# Side chains at the interface of a minibinder and a cupin

The target was a cupin from Sporolactobacillus.

Target sequence: MQLLTCETHSALKERLYHDEYQTVMHLSLKKGQSIPEHHGGDAAVTVIPVRGAIVFTASGQSEHLVPGKLVHLNAQELHSLSAEEDSDVVLVKSAAGPVGGC

Starting minibinder: SKNFYLVLSYDDYKGKYVVAVYDSNYKEVMRQYFDTEKQRDAYAEWQKMYLEEVGTLISEDGNVFVYRQKAEYDEEVAKDILQPI

Backbone model:
Amino acid sequence: MQLLTCETHSALKERLYHDEYQTVMHLSLKKGQSIPEHHGGDAAVTVIPVRGAIVFTASGQSEHLVPGKLVHLNAQELHSLSAEEDSDVVLVKSAAGPVGGC
Amino acid sequence: SKNFYLVLSYDDYKGKYVVAVYDSNYKEVMRQYFDTEKQRDAYAEWQKMYLEEVGTLISEDGNVFVYRQKAEYDEEVAKDILQPI
């Protein structure tokens, strides 16, 4: 068991954990920062706010992402983010596993 | 010293604008495609923020930006930070 802490500090983005199955990142956004539309490549991504509020947009739909909510993105799914408040977000990037059943 | 190379380009085959980052062995770290130059340039400004966290800009020539990796970062950690969200 490994305890990971998402603390507020000067880093904009940091790696909290990594192995062959997943990478856990901490992202900090200041109020008013926006991340232009893009995709996460071959990884599926779970986006988990731990502080603040983010407007999360994917597939033409926008959601208010606050602590207690999370977003799952498939690989190659386009998305953008806008911080309404100073925010801290945990990203869990899952490796594309072997396709079960081929 | 380790370097990262941010390269802004246009892919004639795909008909798309490109942001790419390469490592010191010129191996691709990340790549993103955009329909317009404006979208590419907006994403490049975001990518430069992460490049400034893990490195220091040491050269800029046209659409090629060279960052020297900061000593406090491990290269694999820096590469993960440079991946898209």
């Amino acid at each position: 068991m490994q305890l990971l802490t998402c603390e507020t500090h000067s880093a904009l983005k940091e790696r909290l954990y990594h192995d062959e199955y997943q990478t856990v990142m901490h992202l900090s956004l200041k109020k008013g920062q926006s991340i232009p539309e893009h995709h996460g490549g071959d990884a599926a991504v779970t986006v988990i706010p731990v502080r603040g509020a983010i407007v999360f947009t994917a597939s033409g739909q926008s959601e208010h992402l606050v602590p207690g909510k999370l977003v799952h993105l498939n690989a190659q799914e386009l998305h953008s983010l806008s911080a309404e408040e100073d925010s801290d977000v945990v990203l869990v990037k899952s490796a594309a596993g072997p396709v079960g059943g081929c | 010293s380790k370097n990262f190379y941010l390269v802004l380009s246009y892919d004639d085959y795909k008909g798309k604008y490109v942001v790419a980052v390469y490592d010191s062995n010129y191996k691709e770290v990340m790549r993103q495609y955009f329909d317009t130059e404006k979208q590419r340039d907006a994403y490049a400004e975001w990518q430069k923020m992460y490049l400034e966290e893990v490195g220091t800009l040491i050269s800029e020539d046209g659409n090629v930006f060279v960052y020297r990796q900061k000593a406090e970062y491990d290269e694999e950690v820096a590469k993960d930070i440079l991946q898209p969200i």

Every structure and every effect on binding described here was computed rather than measured.

## Helix 1 and strand 3

The first trial, E53I in the binder's helix 1, scored below the starting design, our initial reference. The glutamate had rested against target A11 and L12 and hydrogen-bonded to the backbone of L12 and K13. An isoleucine side chain cannot form such bonds, which may explain the result, but this variant could not be placed reliably on the target.

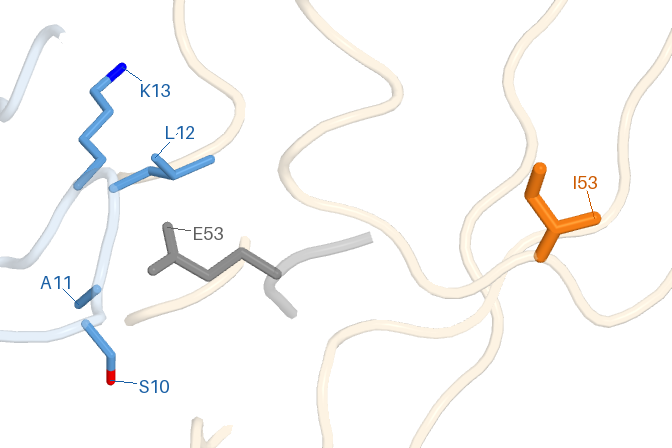
E53I is laid onto the reference pose beside target S10, A11, L12 and K13, with the old side chain gray, the new one orange and target residues blue. In every panel, a dashed line is a polar contact in that particular model; a bond that most other predictions lack is treated as absent in the text.

Tyrosine at the same position, E53Y, was also disfavored by the calculation. It found no lasting partner, while binder W46 lost target L29 and binder Y50 lost target L27. A bulky ring apparently could not stand in for a flexible polar chain.

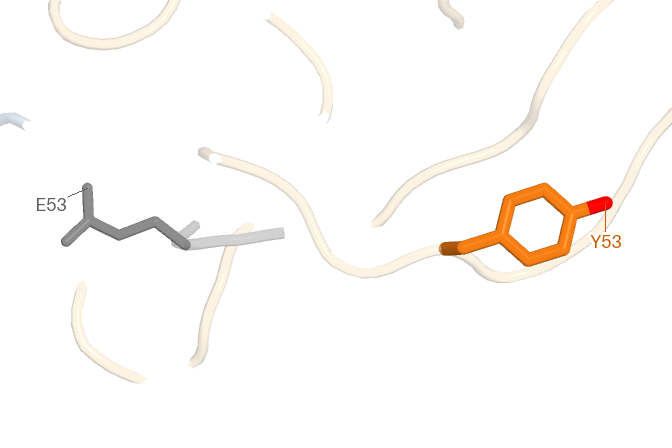
E53Y is shown with the old binder laid onto the new pose and no target residue near enough to draw.

On binder strand 3, Q32Y was predicted to destabilize the complex. Like the glutamine, the tyrosine lay against target H38 and H39 and bonded to the H39 backbone. The losses came elsewhere: binder W46 left target L29, and binder P84 left target G40. Making room for the ring may have disturbed the wider fit.

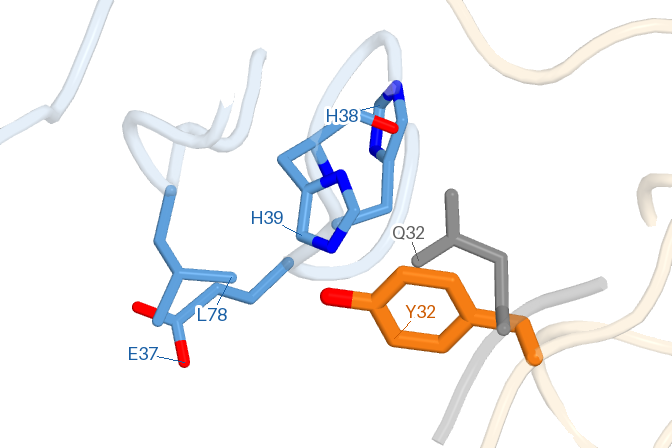
Q32Y appears with target E37, H38, H39 and L78.

Two residues along, F34T scored level with the reference and was not kept. The phenylalanine had only grazed target E37, and threonine made no consistent contact, so there was probably little to lose.

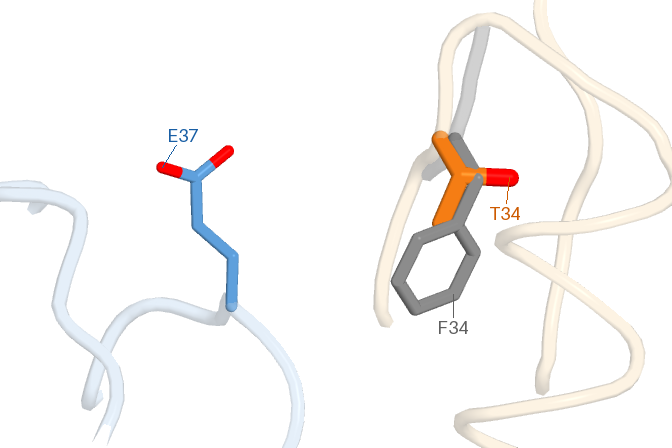
F34T is shown beside target E37.

Back on helix 1, E53Q scored above the starting design and became the reference. Glutamine retained a hydrogen bond to the backbone of target K13, though the glutamate's other contacts were absent. Why would that help? An amide can donate hydrogen bonds as well as accept them, and it is cheaper to withdraw from water than a charged carboxylate. It plausibly made a better partner for exposed backbone.

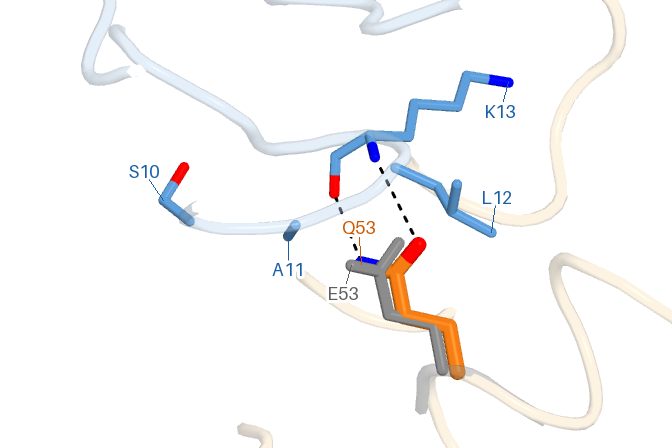
E53Q appears with target S10, A11, L12 and K13.

## The two helices and the tail

With Q53 in place, the calculation disfavored I81Q in helix 2. The isoleucine had leaned on target K13. Glutamine preserved the main-chain bond to that residue, added bonds to the backbone of target K13 and R15, and touched E14 and M25. Binder D80 also gained a bond to target H18. However, binder Q32 and Y50 lost their packing against target H38 and L27, respectively. The added polar contacts perhaps failed to repay those losses and the cost of shedding water.

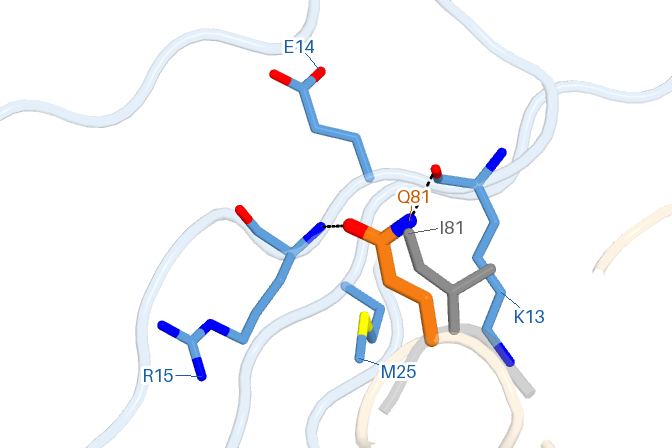
I81Q is shown among target K13, E14, R15 and M25.

W46L, in helix 1, left predicted stability about the same, and the tryptophan stayed. Leucine held on to target I35 and P36 but did not reach L29, while contacts elsewhere were both gained and lost. A smaller hydrophobic side chain seemed adequate for this patch.

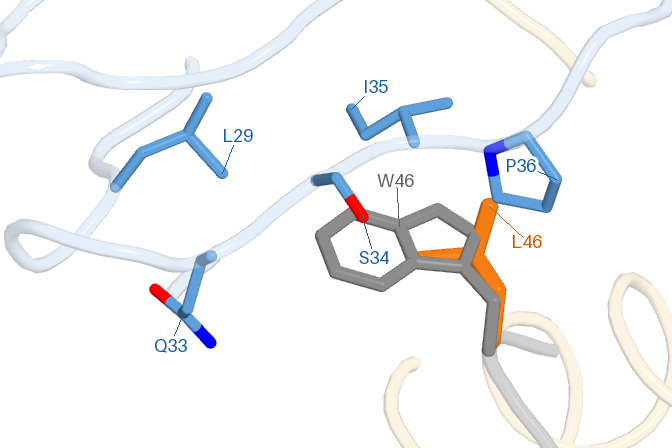
W46L appears with target L29, Q33, S34, I35 and P36.

In the binder's tail, P84V scored below the reference. Valine reproduced the proline's contacts with target H39 and G40 and its main-chain bond to K93, but neighboring binder I85 lost target I35. Proline restricts the backbone, and that stiffness may have helped seat the terminal isoleucine.

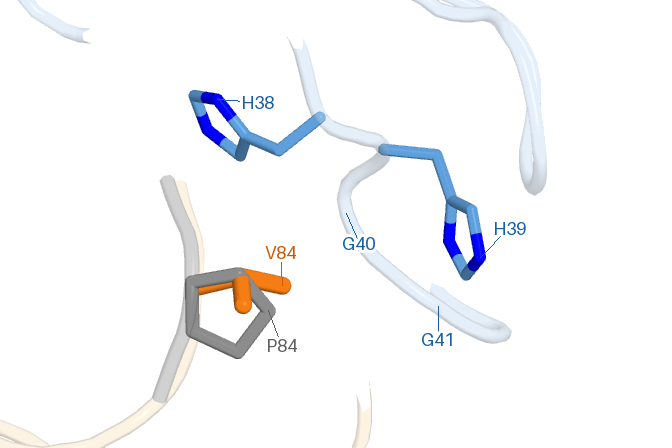
P84V is shown with target H38, H39, G40 and G41.

The replacement Q53F was predicted to destabilize the complex severely. It removed the amide that had bonded to the backbone of target K13, and no trustworthy binding pose emerged. We therefore could not read the new contacts, although the result fitted a need for a slender polar side chain here.

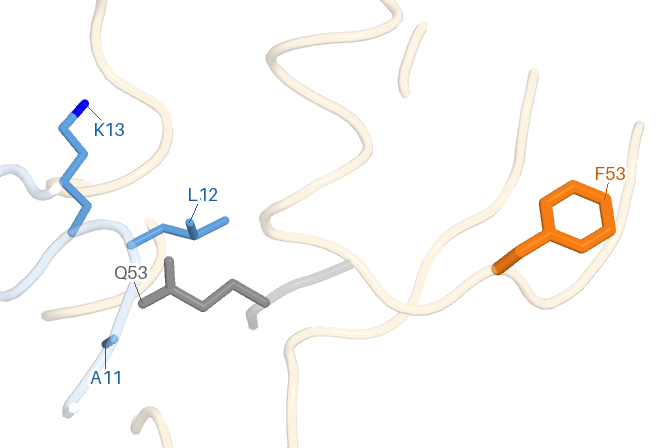
Q53F is laid onto the reference pose near target A11, L12 and K13.

On helix 2, E76D was favored by the calculation and joined Q53 in the reference. The glutamate had scarcely reached target R15, whereas aspartate formed a salt bridge with it, alongside the one from binder D80. The charge was unchanged, so the shorter chain presumably positioned it better. The gain came even though binder Q32 and I85 both lost packing against target H38.

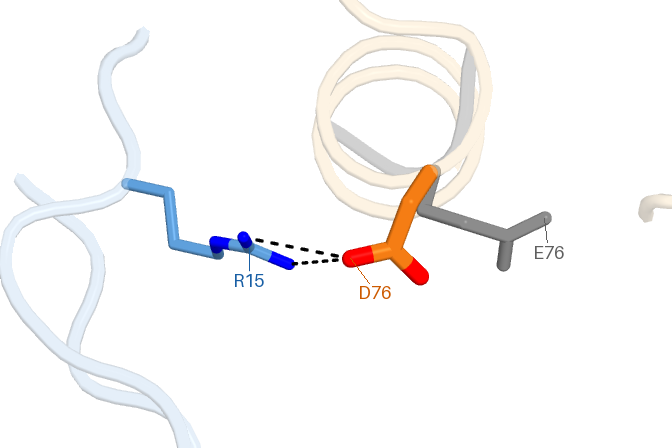
E76D appears beside target R15.

## The contact face of helix 1

Y50L was predicted to stabilize the complex, and it too was carried forward. Leucine touched the same target residues as tyrosine, L12 and K13, but its surroundings shifted. Binder W46 traded target P36 for L27, and binder I85 gave up L27 while gaining target K13 and H38. One reading was that the smaller side chain let the nearby hydrophobic groups settle together more comfortably.

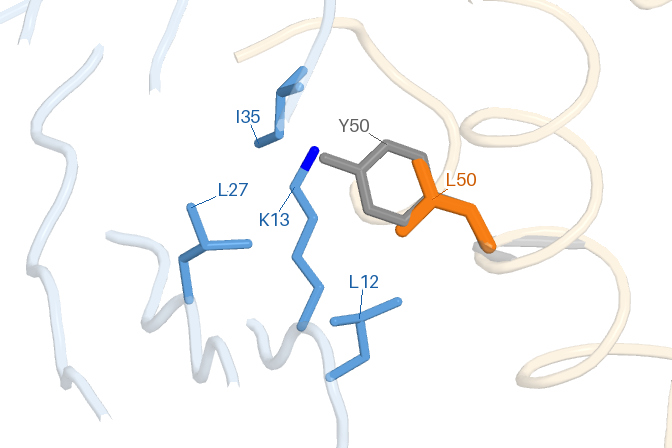
Y50L is shown with target L12, K13, L27 and I35.

Q53Y scored below this updated reference. The glutamine had by now been bonding to the backbone of both target L12 and K13, and tyrosine held no persistent contact at all. Binder M49 also lost target L12. As in the starting design, a ring here seemed to sacrifice the backbone bonds without offering a substitute.

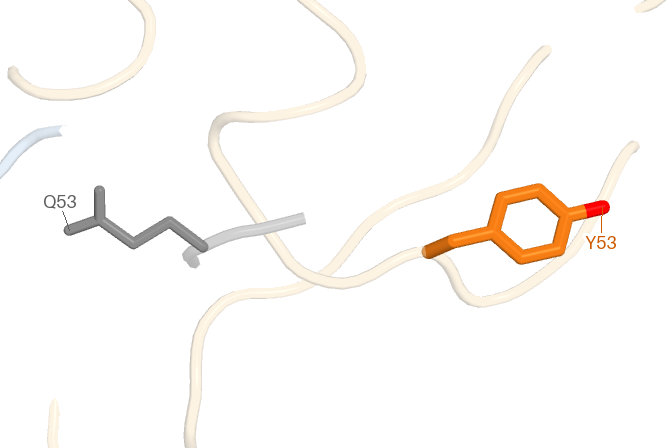
Q53Y appears with the old binder superimposed on the new pose and no target residue within drawing range.

The calculation was essentially indifferent to W46F, so the reference stood. Tryptophan had spanned target L12, L27, L29 and I35, while phenylalanine touched only I35. The contacts alone did not explain why that narrower footprint sufficed.

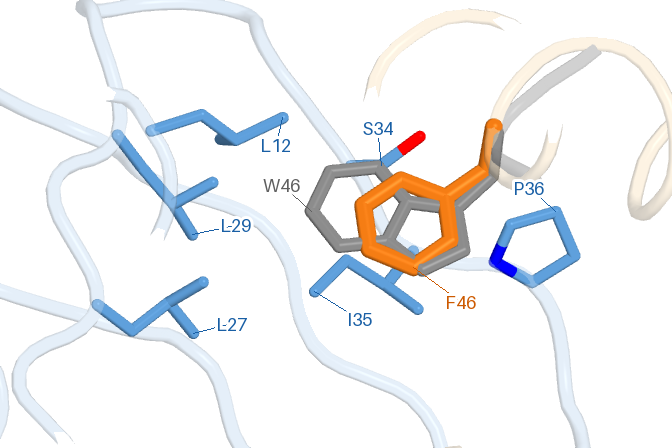
W46F is shown with target L12, L27, L29, S34, I35 and P36.

W46I was disfavored. Isoleucine met target I35 and P36, just as leucine had in an earlier background, so reduced reach was unlikely to be the whole cause. This time, binder Q53 lost its bond to target L12, and binder I85 lost its main-chain bond to target H79. Unlike tryptophan, leucine or phenylalanine, isoleucine branches right beside the backbone, a shape that may have sat awkwardly at this point on the helix.

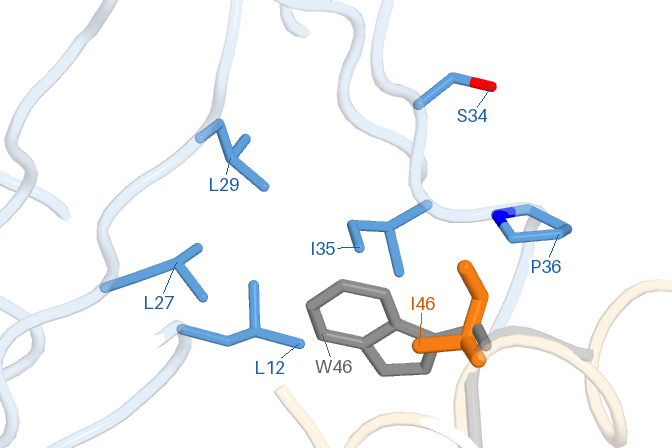
W46I appears among target L12, L27, L29, S34, I35 and P36.

One helical turn away, Y43F scored about even with the reference and was not adopted. The ring still rested on target H38, though it no longer touched P36. The hydroxyl therefore appeared to contribute little.

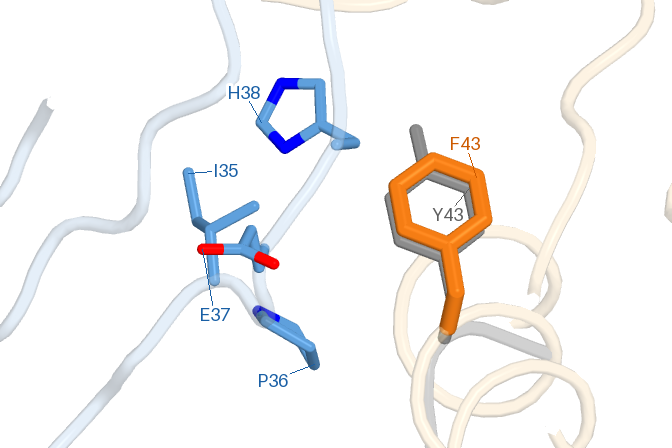
Y43F is shown with target I35, P36, E37 and H38.

## The strands and helix 2

V66I, on binder strand 5, made no appreciable difference to predicted stability, and the valine stayed. Neither side chain engaged the target consistently, which probably accounted for the result.

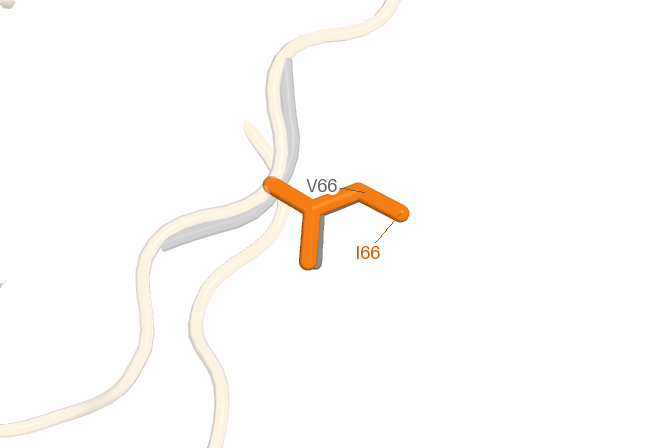
V66I is shown with no target residue close enough to include.

F34M was neither favored nor disfavored, leaving the reference unchanged. Methionine brushed target E37 as lightly as phenylalanine had. Together with the threonine trial, this suggested that the interface asked little of position 34.

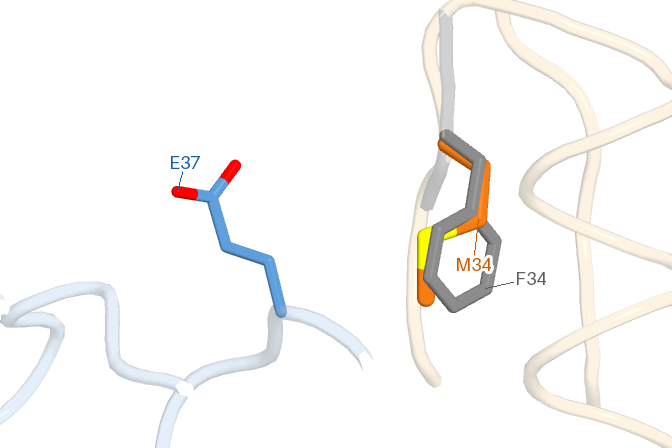
F34M appears next to target E37.

D76Q scored on a par with the reference, so aspartate was retained. The salt bridge to target R15 gave way to a glancing contact, yet no clear penalty followed. The bridge alone thus could not explain aspartate's advantage over glutamate. Perhaps a poorly paired negative charge was a liability here, relieved either by pairing it or by removing it.

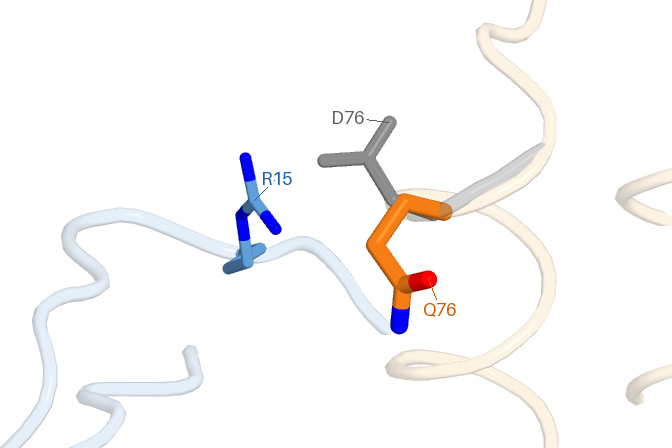
D76Q is shown beside target R15.

## The interface as a whole

The best design overall carried Y50L/E53Q/E76D. It scored far above the starting design, and its interface was predicted with confidence.

Final minibinder: SKNFYLVLSYDDYKGKYVVAVYDSNYKEVMRQYFDTEKQRDAYAEWQKMLLEQVGTLISEDGNVFVYRQKAEYDEDVAKDILQPI

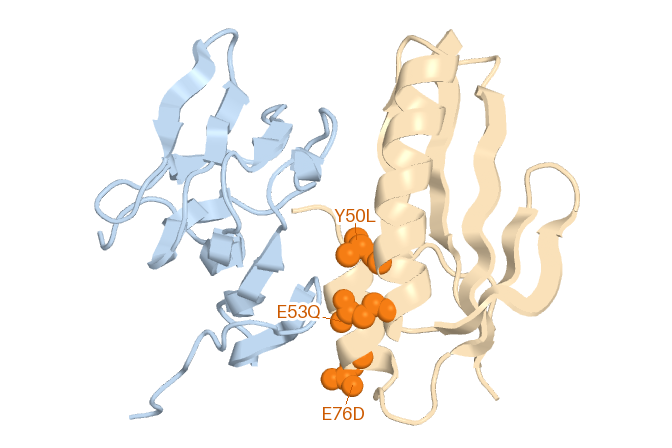
The whole final complex shows the target in pale blue, the binder in pale orange and the Y50L/E53Q/E76D side chains as orange spheres.

So what did this target want from a binder? Along helix 1, the predictions favored hydrophobic side chains at binder positions 46 and 50, which together with M49 covered target L12, L27, L29 and I35. Leucine was preferred to tyrosine at 50, while position 46 accepted tryptophan, phenylalanine or leucine but fared worse with isoleucine. Either tyrosine or phenylalanine served at 43, against target H38. Position 53 called for a flexible hydrogen-bonding partner for the target's L12 and K13 backbone, with glutamine the best of those tried.

On helix 2, binder D76, V77 and D80 gathered around target R15, although neutral glutamine did about as well as aspartate at 76. Binder I81, Q83, P84 and I85 supplied main-chain hydrogen bonds, and the I85 side chain nestled against target I35, L81 and L91. Binder positions 34 and 66 tolerated the replacements tried. The predictions argued against aromatic rings or isoleucine at 53, tyrosine in place of Q32, glutamine in place of the hydrophobic I81, and valine in place of the rigid P84, even where the new residue kept or added contacts.